# Designing a minibinder for dihydrofolate reductase

The target is dihydrofolate reductase from a bacterium of the candidate phyla.

Target sequence: MLISLIAAMDKNRLIGKDNGLPWRLPADLRHFKTITMGKPVIMGRKTHESIGFVLPGRHNIVVTHNQSYSADGCSVVHSFEQALQAAANVDEVVVIGGATLYKSALAKADRLYLTFIEGEFNGDAYFPEFDISMWLEAERQDFQPDEKNLHAYSFVTYERKPS

Starting binder: MKKSAFEKVIELIEEMAKEGKLDKEAVKELKKLMETAIKKGINDNKAFYSFYLLAKELDQEEIIQELRKLLQ

Co-folded model of the target and the binder:
């Protein structure tokens, strides 16, 4: 089973703010849907609440330390290891945030789907630092701003190098 | 008038459900998010943004276009 992380960030690894994303980039929303559709998605409670609905067509797994937490339409678990068990019997699981869960998952991750966004943004949540020399850039697509997407952006897939 | 605009979005969701373009769960979630957004007002963007995200996830451009009229 592959463990993947998907995240969009600026040059400083900023990924968000309490009320969601600091940017609006419709192309990244489509990319997110394309990458994650039909796969289990693993997220923290704050990420689930920030989205505000169950992502259609995907098994939504919410990780929280709150033993009394419930979320209709989701599997609620209490550790990243329990989330992997809940997603069992699949080829790939995708961690979709937030910052704490990315930190927990990064050491076990096989693949990173990263969107890099140009611009100046303010926020309070960051993707963990990672050693880029341990990762092979398997795919890259670069885009200029357009009518609907006001920032330049890149979709980059990293795969963990063999030991 | 403001109520009439929000009712128009709700009616569109219901019409799309009758045409088979939205399943029952999608209708329920879209209506819940719209009602929350109305209750909190346009200055609370969370429920409104969640509505937009769900409409995008469901490829419902007609709903998004009606939503834009509420912002103008």

All structures and binding changes here are computed by a model that judges predicted interfaces, and none is measured.

## Helix 3 and the surface around target F53

What does S50G do to the starting binder, our first template? Predicted affinity is far lower. Binder S50, on helix 3, hydrogen bonds to the backbone of target I51, and the mutant cannot be placed reliably. Glycine has no hydroxyl and tends to loosen helices, either of which could explain the loss.

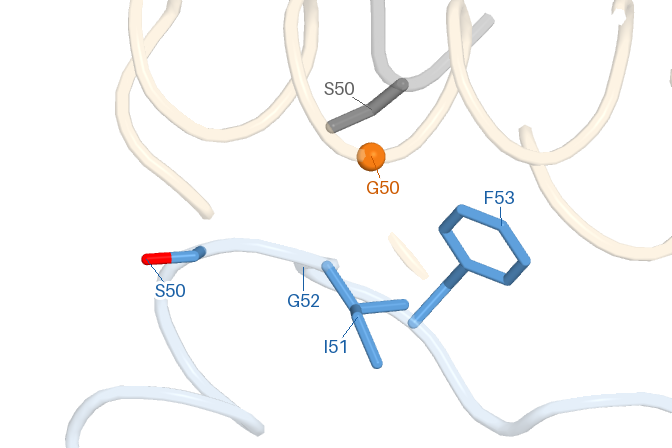
S50G, with the old side chain in gray, the new residue in orange and target S50, I51, G52 and F53 in blue. In every panel, a dashed line is a polar contact in that particular model; the text follows the consensus of the predictions, so the two can differ.

How does L54F fare, one turn along the helix? It lowers predicted affinity sharply. The leucine rests against target F53 and P56, while the mutant has no convincing binding mode. Both side chains are hydrophobic, so the ring's size or shape is the likely problem.

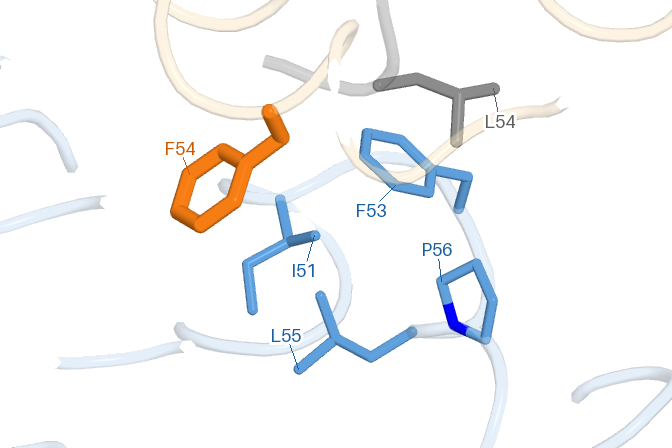
L54F beside target I51, F53, L55 and P56.

What comes of pairing E57D with L58Y? Predicted affinity is much lower. Binder E57 forms a salt bridge with target R58, lies against K33 and F53, and hydrogen bonds to K33 through its own backbone. Binder L58 only grazes target P56. The mutant's placement is uncertain: aspartate may fall short of R58, or tyrosine may crowd the edge.

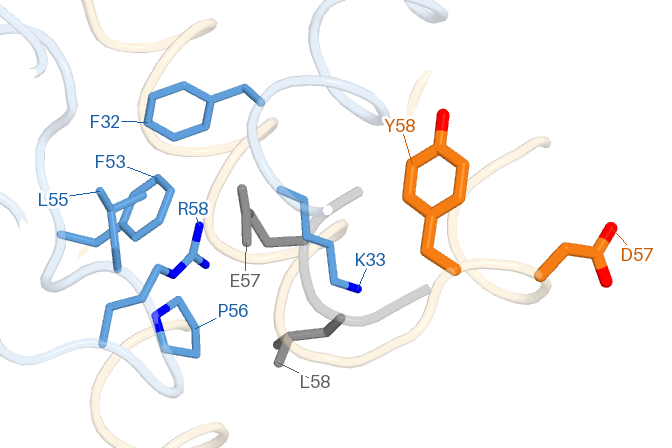
E57D and L58Y laid onto the template's pose, near target K33, F53, P56 and R58.

And E57K together with D59A? This mutant also has far lower predicted affinity, with no dependable pose. It removes the acids behind two salt bridges, from binder E57 to target R58 and from binder loop residue D59 to target K33. Lysine plausibly adds repulsion at this positive patch, though the two substitutions' effects cannot be separated.

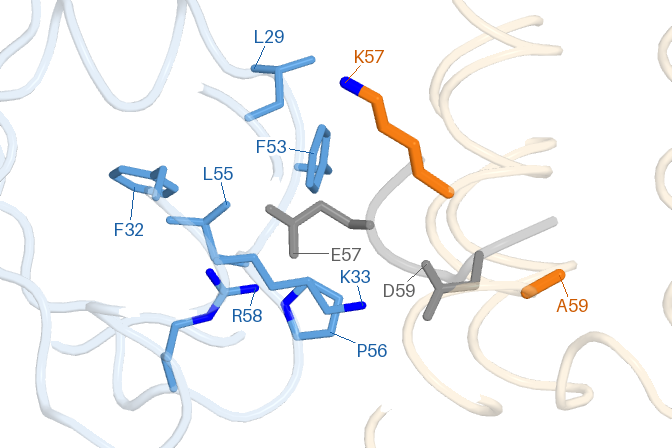
E57K and D59A laid onto the template's pose, near target K33, F53 and R58.

What about K46T, early in helix 3? Predicted affinity ends up far lower. The lysine merely brushes target E49, so its contacts do little to explain why the mutant finds no settled position. Threonine's short, branched side chain may suit the helix poorly.

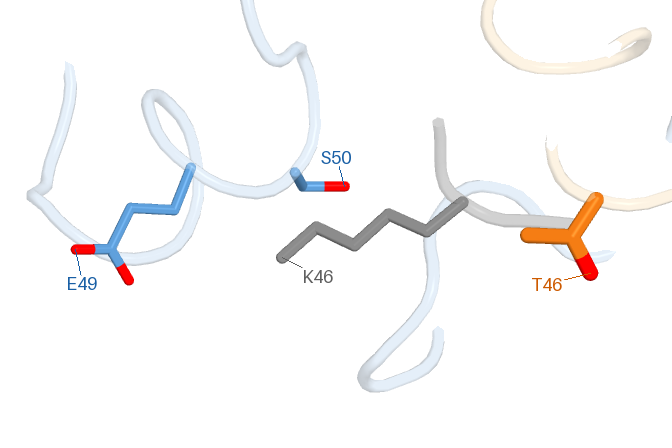
K46T laid onto the template's pose, beside target E49 and S50.

How do L33I and L53A behave together? They lower predicted affinity. Binder L33, on helix 2, touches target F53, and binder L53 sits against target L29 and F53. The mutant's pose is unresolved. Alanine would give up much of that hydrophobic packing, but isoleucine could contribute too.

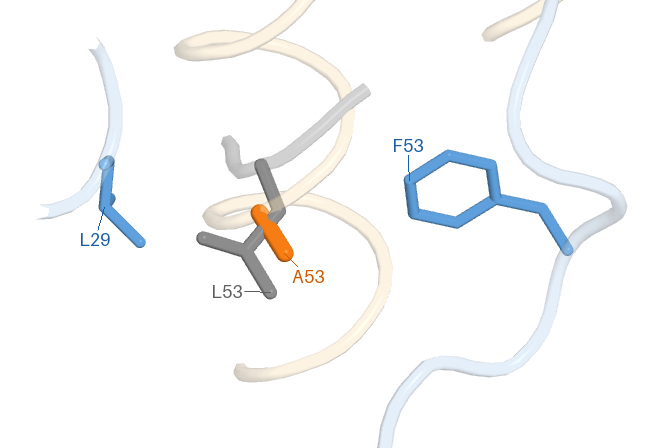
L53A beside target L29 and F53.

## Helix 4 and the rim near target R24 and E49

Does Q65E, on helix 4, make a difference? Predicted affinity is about the same, so the starting binder remains the template. Neither side chain holds a lasting contact with the target. Elsewhere, binder K46 gains packing against target S50, while binder Y49 loses its contact with target R24.

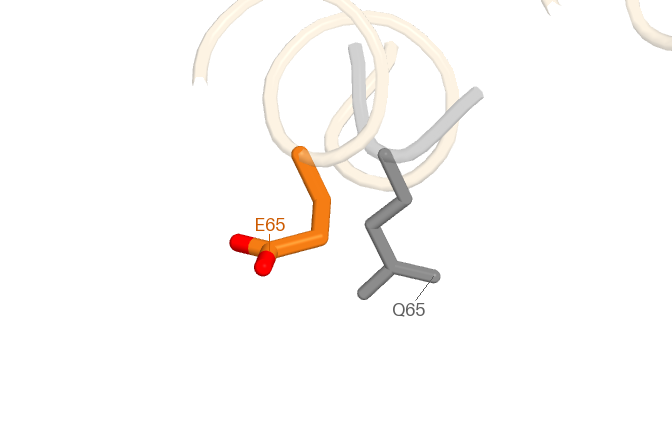
Q65E, with no target residue near enough to draw.

What happens with Y49S, on helix 3? Predicted affinity is higher, and this mutant becomes the template. The tyrosine leans on target R24, whereas the serine has no consistent partner, so these contacts do not explain the gain. Perhaps a smaller residue lets the helix settle more comfortably.

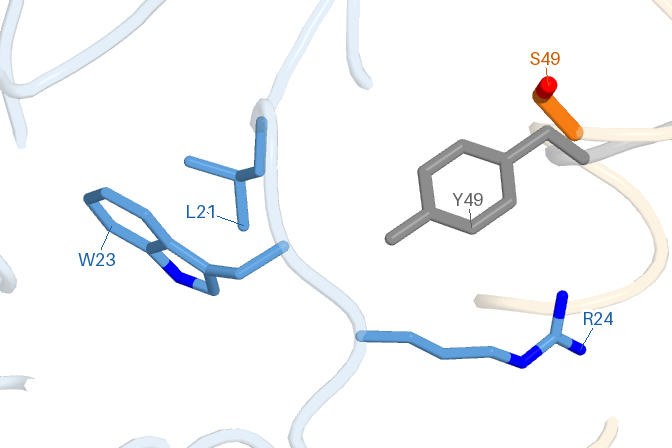
Y49S beside target L21, W23 and R24.

Where do K46Q and L67K take this new template? Predicted affinity is far higher, and both are carried forward. In the template, binder K46 now packs against target S50 and hydrogen bonds to the backbones of target E49 and S50. Glutamine keeps the bonds without the packing. Position 67, on helix 4, has no stable target contact either way, while binder K56 gains packing against target L29. A neutral donor may suit that stretch of backbone, but neither substitution can take the credit alone.

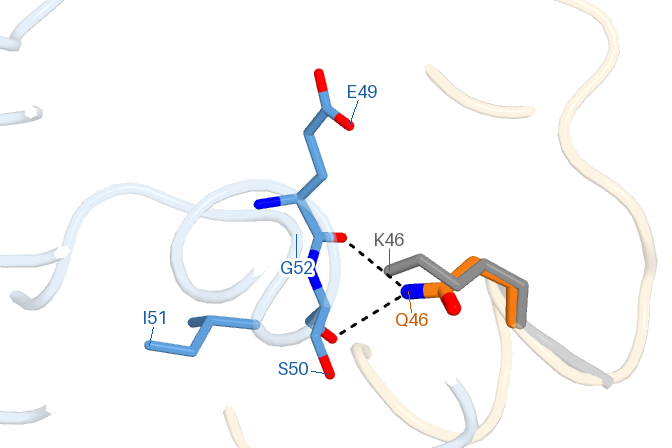
K46Q beside target E49, S50, I51 and G52.

What is the effect of Y52D, in the middle of helix 3? The mutant has lower predicted affinity. The tyrosine lies against target R24, and aspartate keeps no regular contact despite its complementary charge. It may be too short to replace the ring's broad surface.

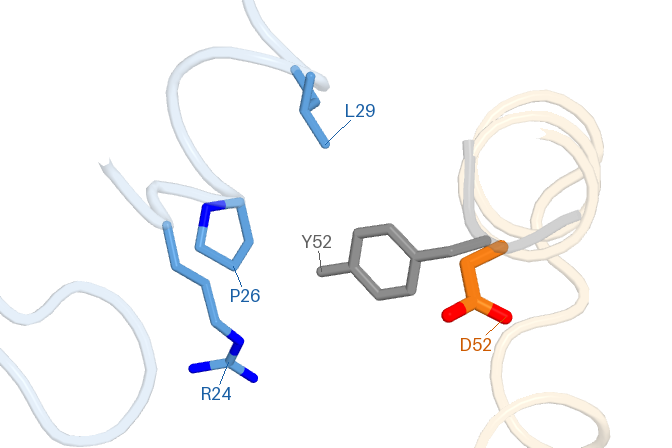
Y52D beside target R24, P26 and L29.

How does helix 4 respond to E61M? Predicted affinity falls steeply. The glutamate makes only glancing contact with target K148, yet the mutant cannot be positioned with confidence. Losing a longer-range attraction to the target's positive residues might matter, but direct contacts leave the size of the drop unexplained.

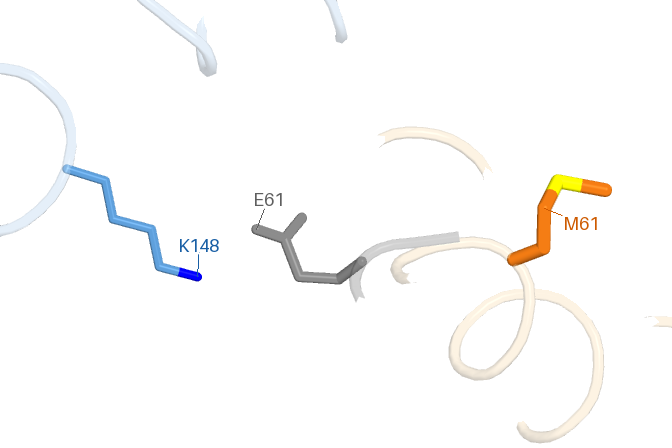
E61M laid onto the template's pose, near target K148.

## The polar contacts along helix 3

What does the extra methyl group of S50T do? It makes predicted affinity far lower. Threonine retains a hydroxyl like the one binder S50 offers the backbone of target I51, but no trustworthy pose emerges. Taken with the glycine result, this suggests that the site needs a hydroxyl on a small, unbranched side chain.

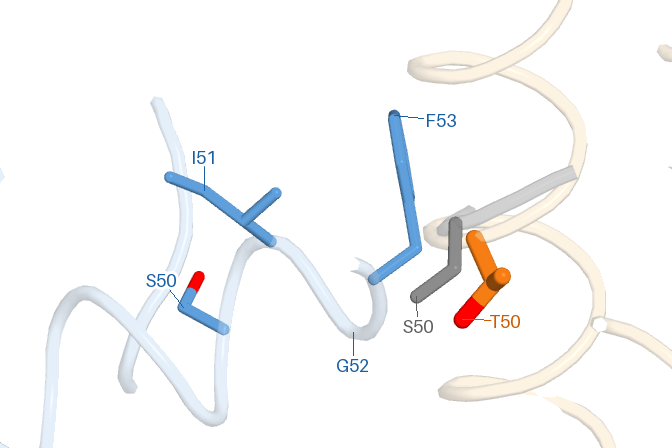
S50T beside target S50, I51, G52 and F53.

What if Q46Y is combined with E57M? Predicted affinity is again much lower, and the binding mode is unclear. The pair replaces both the glutamine that bonds to the backbones of target E49 and S50 and the glutamate that pairs with target R58. Methionine could preserve packing but cannot form a salt bridge, and tyrosine may be too bulky. Either could be responsible.

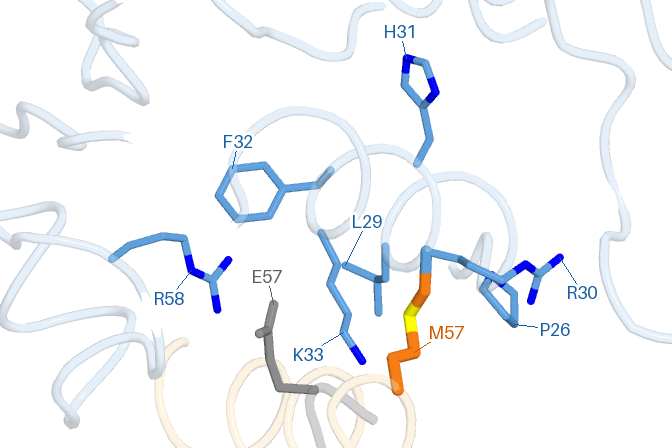
E57M with target residues including L29, F32, K33 and R58.

How does Q46H compare on its own? Predicted affinity is essentially unchanged, and the template keeps glutamine. Histidine makes the same hydrogen bonds to the backbones of target E49 and S50, suggesting that another donor of similar reach can serve. Binder K56 also comes close to target R30, another positive charge.

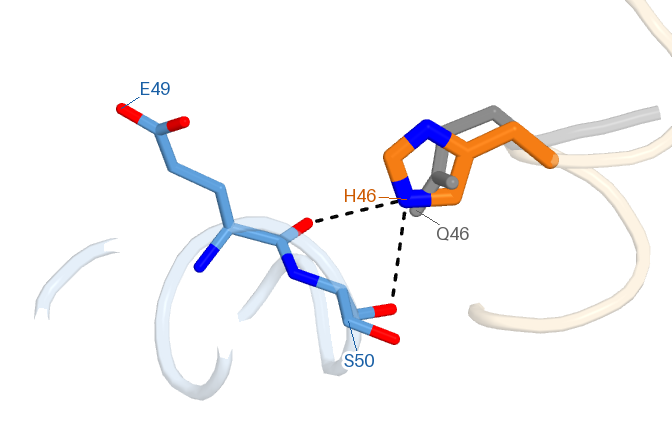
Q46H beside target E49 and S50.

What follows from Y52F with D59H? The result is far lower predicted affinity and no well-defined pose. Binder Y52 rests on target R24, while D59 has no persistent contact in this template. Phenylalanine keeps the ring, so the contacts offer no clear explanation. The missing hydroxyl or the lost negative charge might be involved.

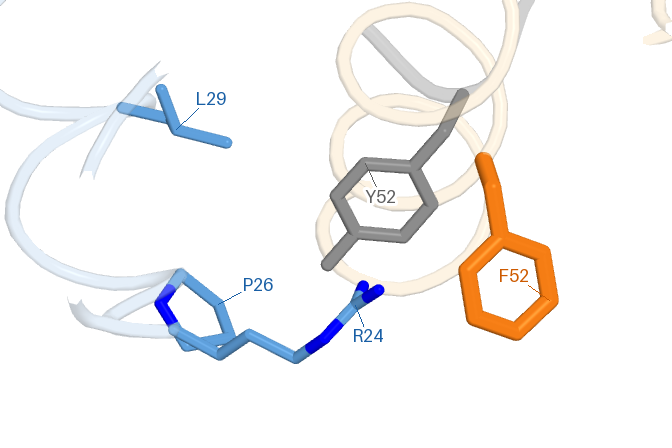
Y52F beside target R24, P26 and L29.

## Around target L29 and R30

What does K56V do, late in helix 3? It gives higher predicted affinity and joins the template. Lysine packs against target L29, whereas valine contacts both L29 and R30, and its backbone hydrogen bonds to target K33. Removing a positive charge near R30 probably helps.

The pose also shifts. Binder N43 gains a hydrogen bond to the backbone of target D18, and binder N45 to the backbones of target K17 and L21, while binder Q46 loses its bond to target E49. The benefit may therefore be spread across the interface.

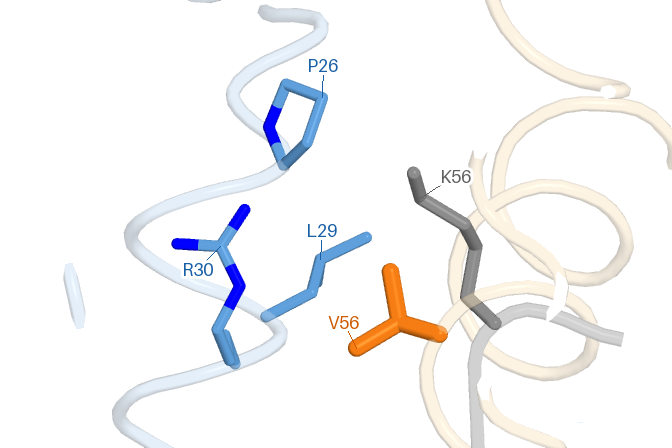
K56V beside target P26, L29 and R30.

How is L53F received at the hydrophobic center? Predicted affinity stays about level, so leucine is retained. It already contacts target L29, F32, I51 and F53, and the ring adds target L55. Binder L33 gains contact with target G52 and binder V56 with target P26, but V56 loses its backbone bond to target K33. These changes may offset one another.

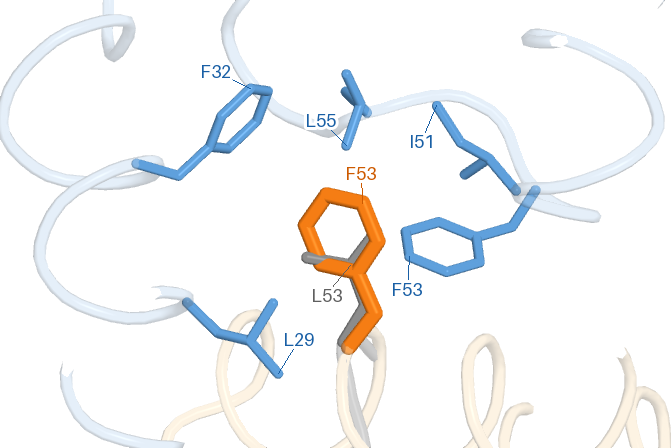
L53F among target L29, F32, I51, F53 and L55.

What does reversing a charge with E61K do? Predicted affinity is far lower. In this template, binder E61 forms a salt bridge with target R30, and the mutant has no reliable placement. Lysine would be expected to repel that arginine. Alongside the methionine result, this points to a need for negative charge here.

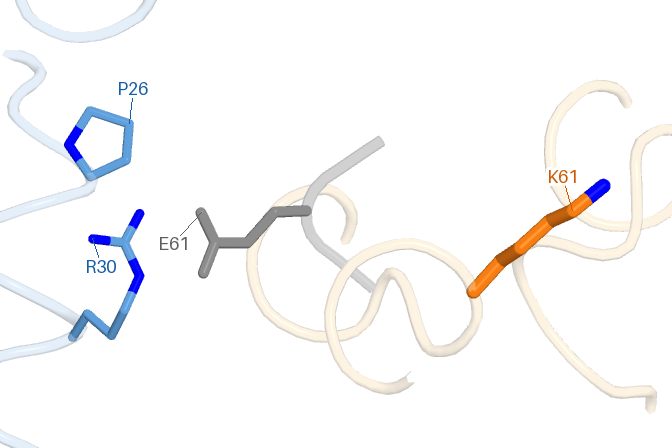
E61K laid onto the template's pose, near target P26 and R30.

## The whole interface

The best design of the series carries K46Q, Y49S, K56V and L67K. Its predicted affinity is far higher than the starting binder's, and its interface is modelled with confidence.

Final binder: MKKSAFEKVIELIEEMAKEGKLDKEAVKELKKLMETAIKKGINDNQAFSSFYLLAVELDQEEIIQEKRKLLQ

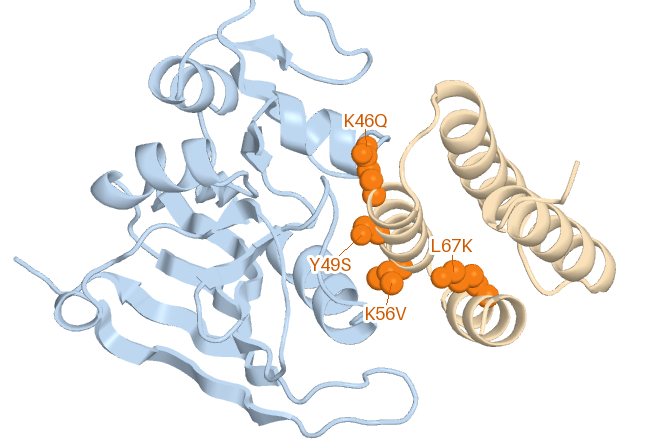
The final complex, with the target in pale blue, the binder in pale orange and side chains that differ from the start as orange spheres.

The predictions favor a hydrophobic center on binder helix 3. Leucine or phenylalanine at 53 fits against target L29, F32, I51 and F53, with leucine at 54 beside target F53. Valine is preferred to lysine at 56, against target L29 and R30, and tyrosine at 52 covers target R24 and P26.

Earlier in the helix, they favor polar side chains that reach the target's backbone. Binder S50 bonds to target S50 and I51, while binder N45 and the nearby loop residue N43 hold the target's K17 to L21 stretch. Serine is preferred to tyrosine at 49, where in the final pose it touches target G20 and bonds to L21 and R24. Glutamine suits 46, now resting against target N19 and S50, and histidine does about as well in an earlier template.

At the other end, they favor acids facing the target's positive residues: binder E57 with R58, D59 with K33 and E61 with R30, although only position 61 is tested alone. The clearest things to avoid, by these predictions, are glycine or threonine at 50, threonine at 46, aspartate at 52, phenylalanine at 54 and giving up the negative charge at 61.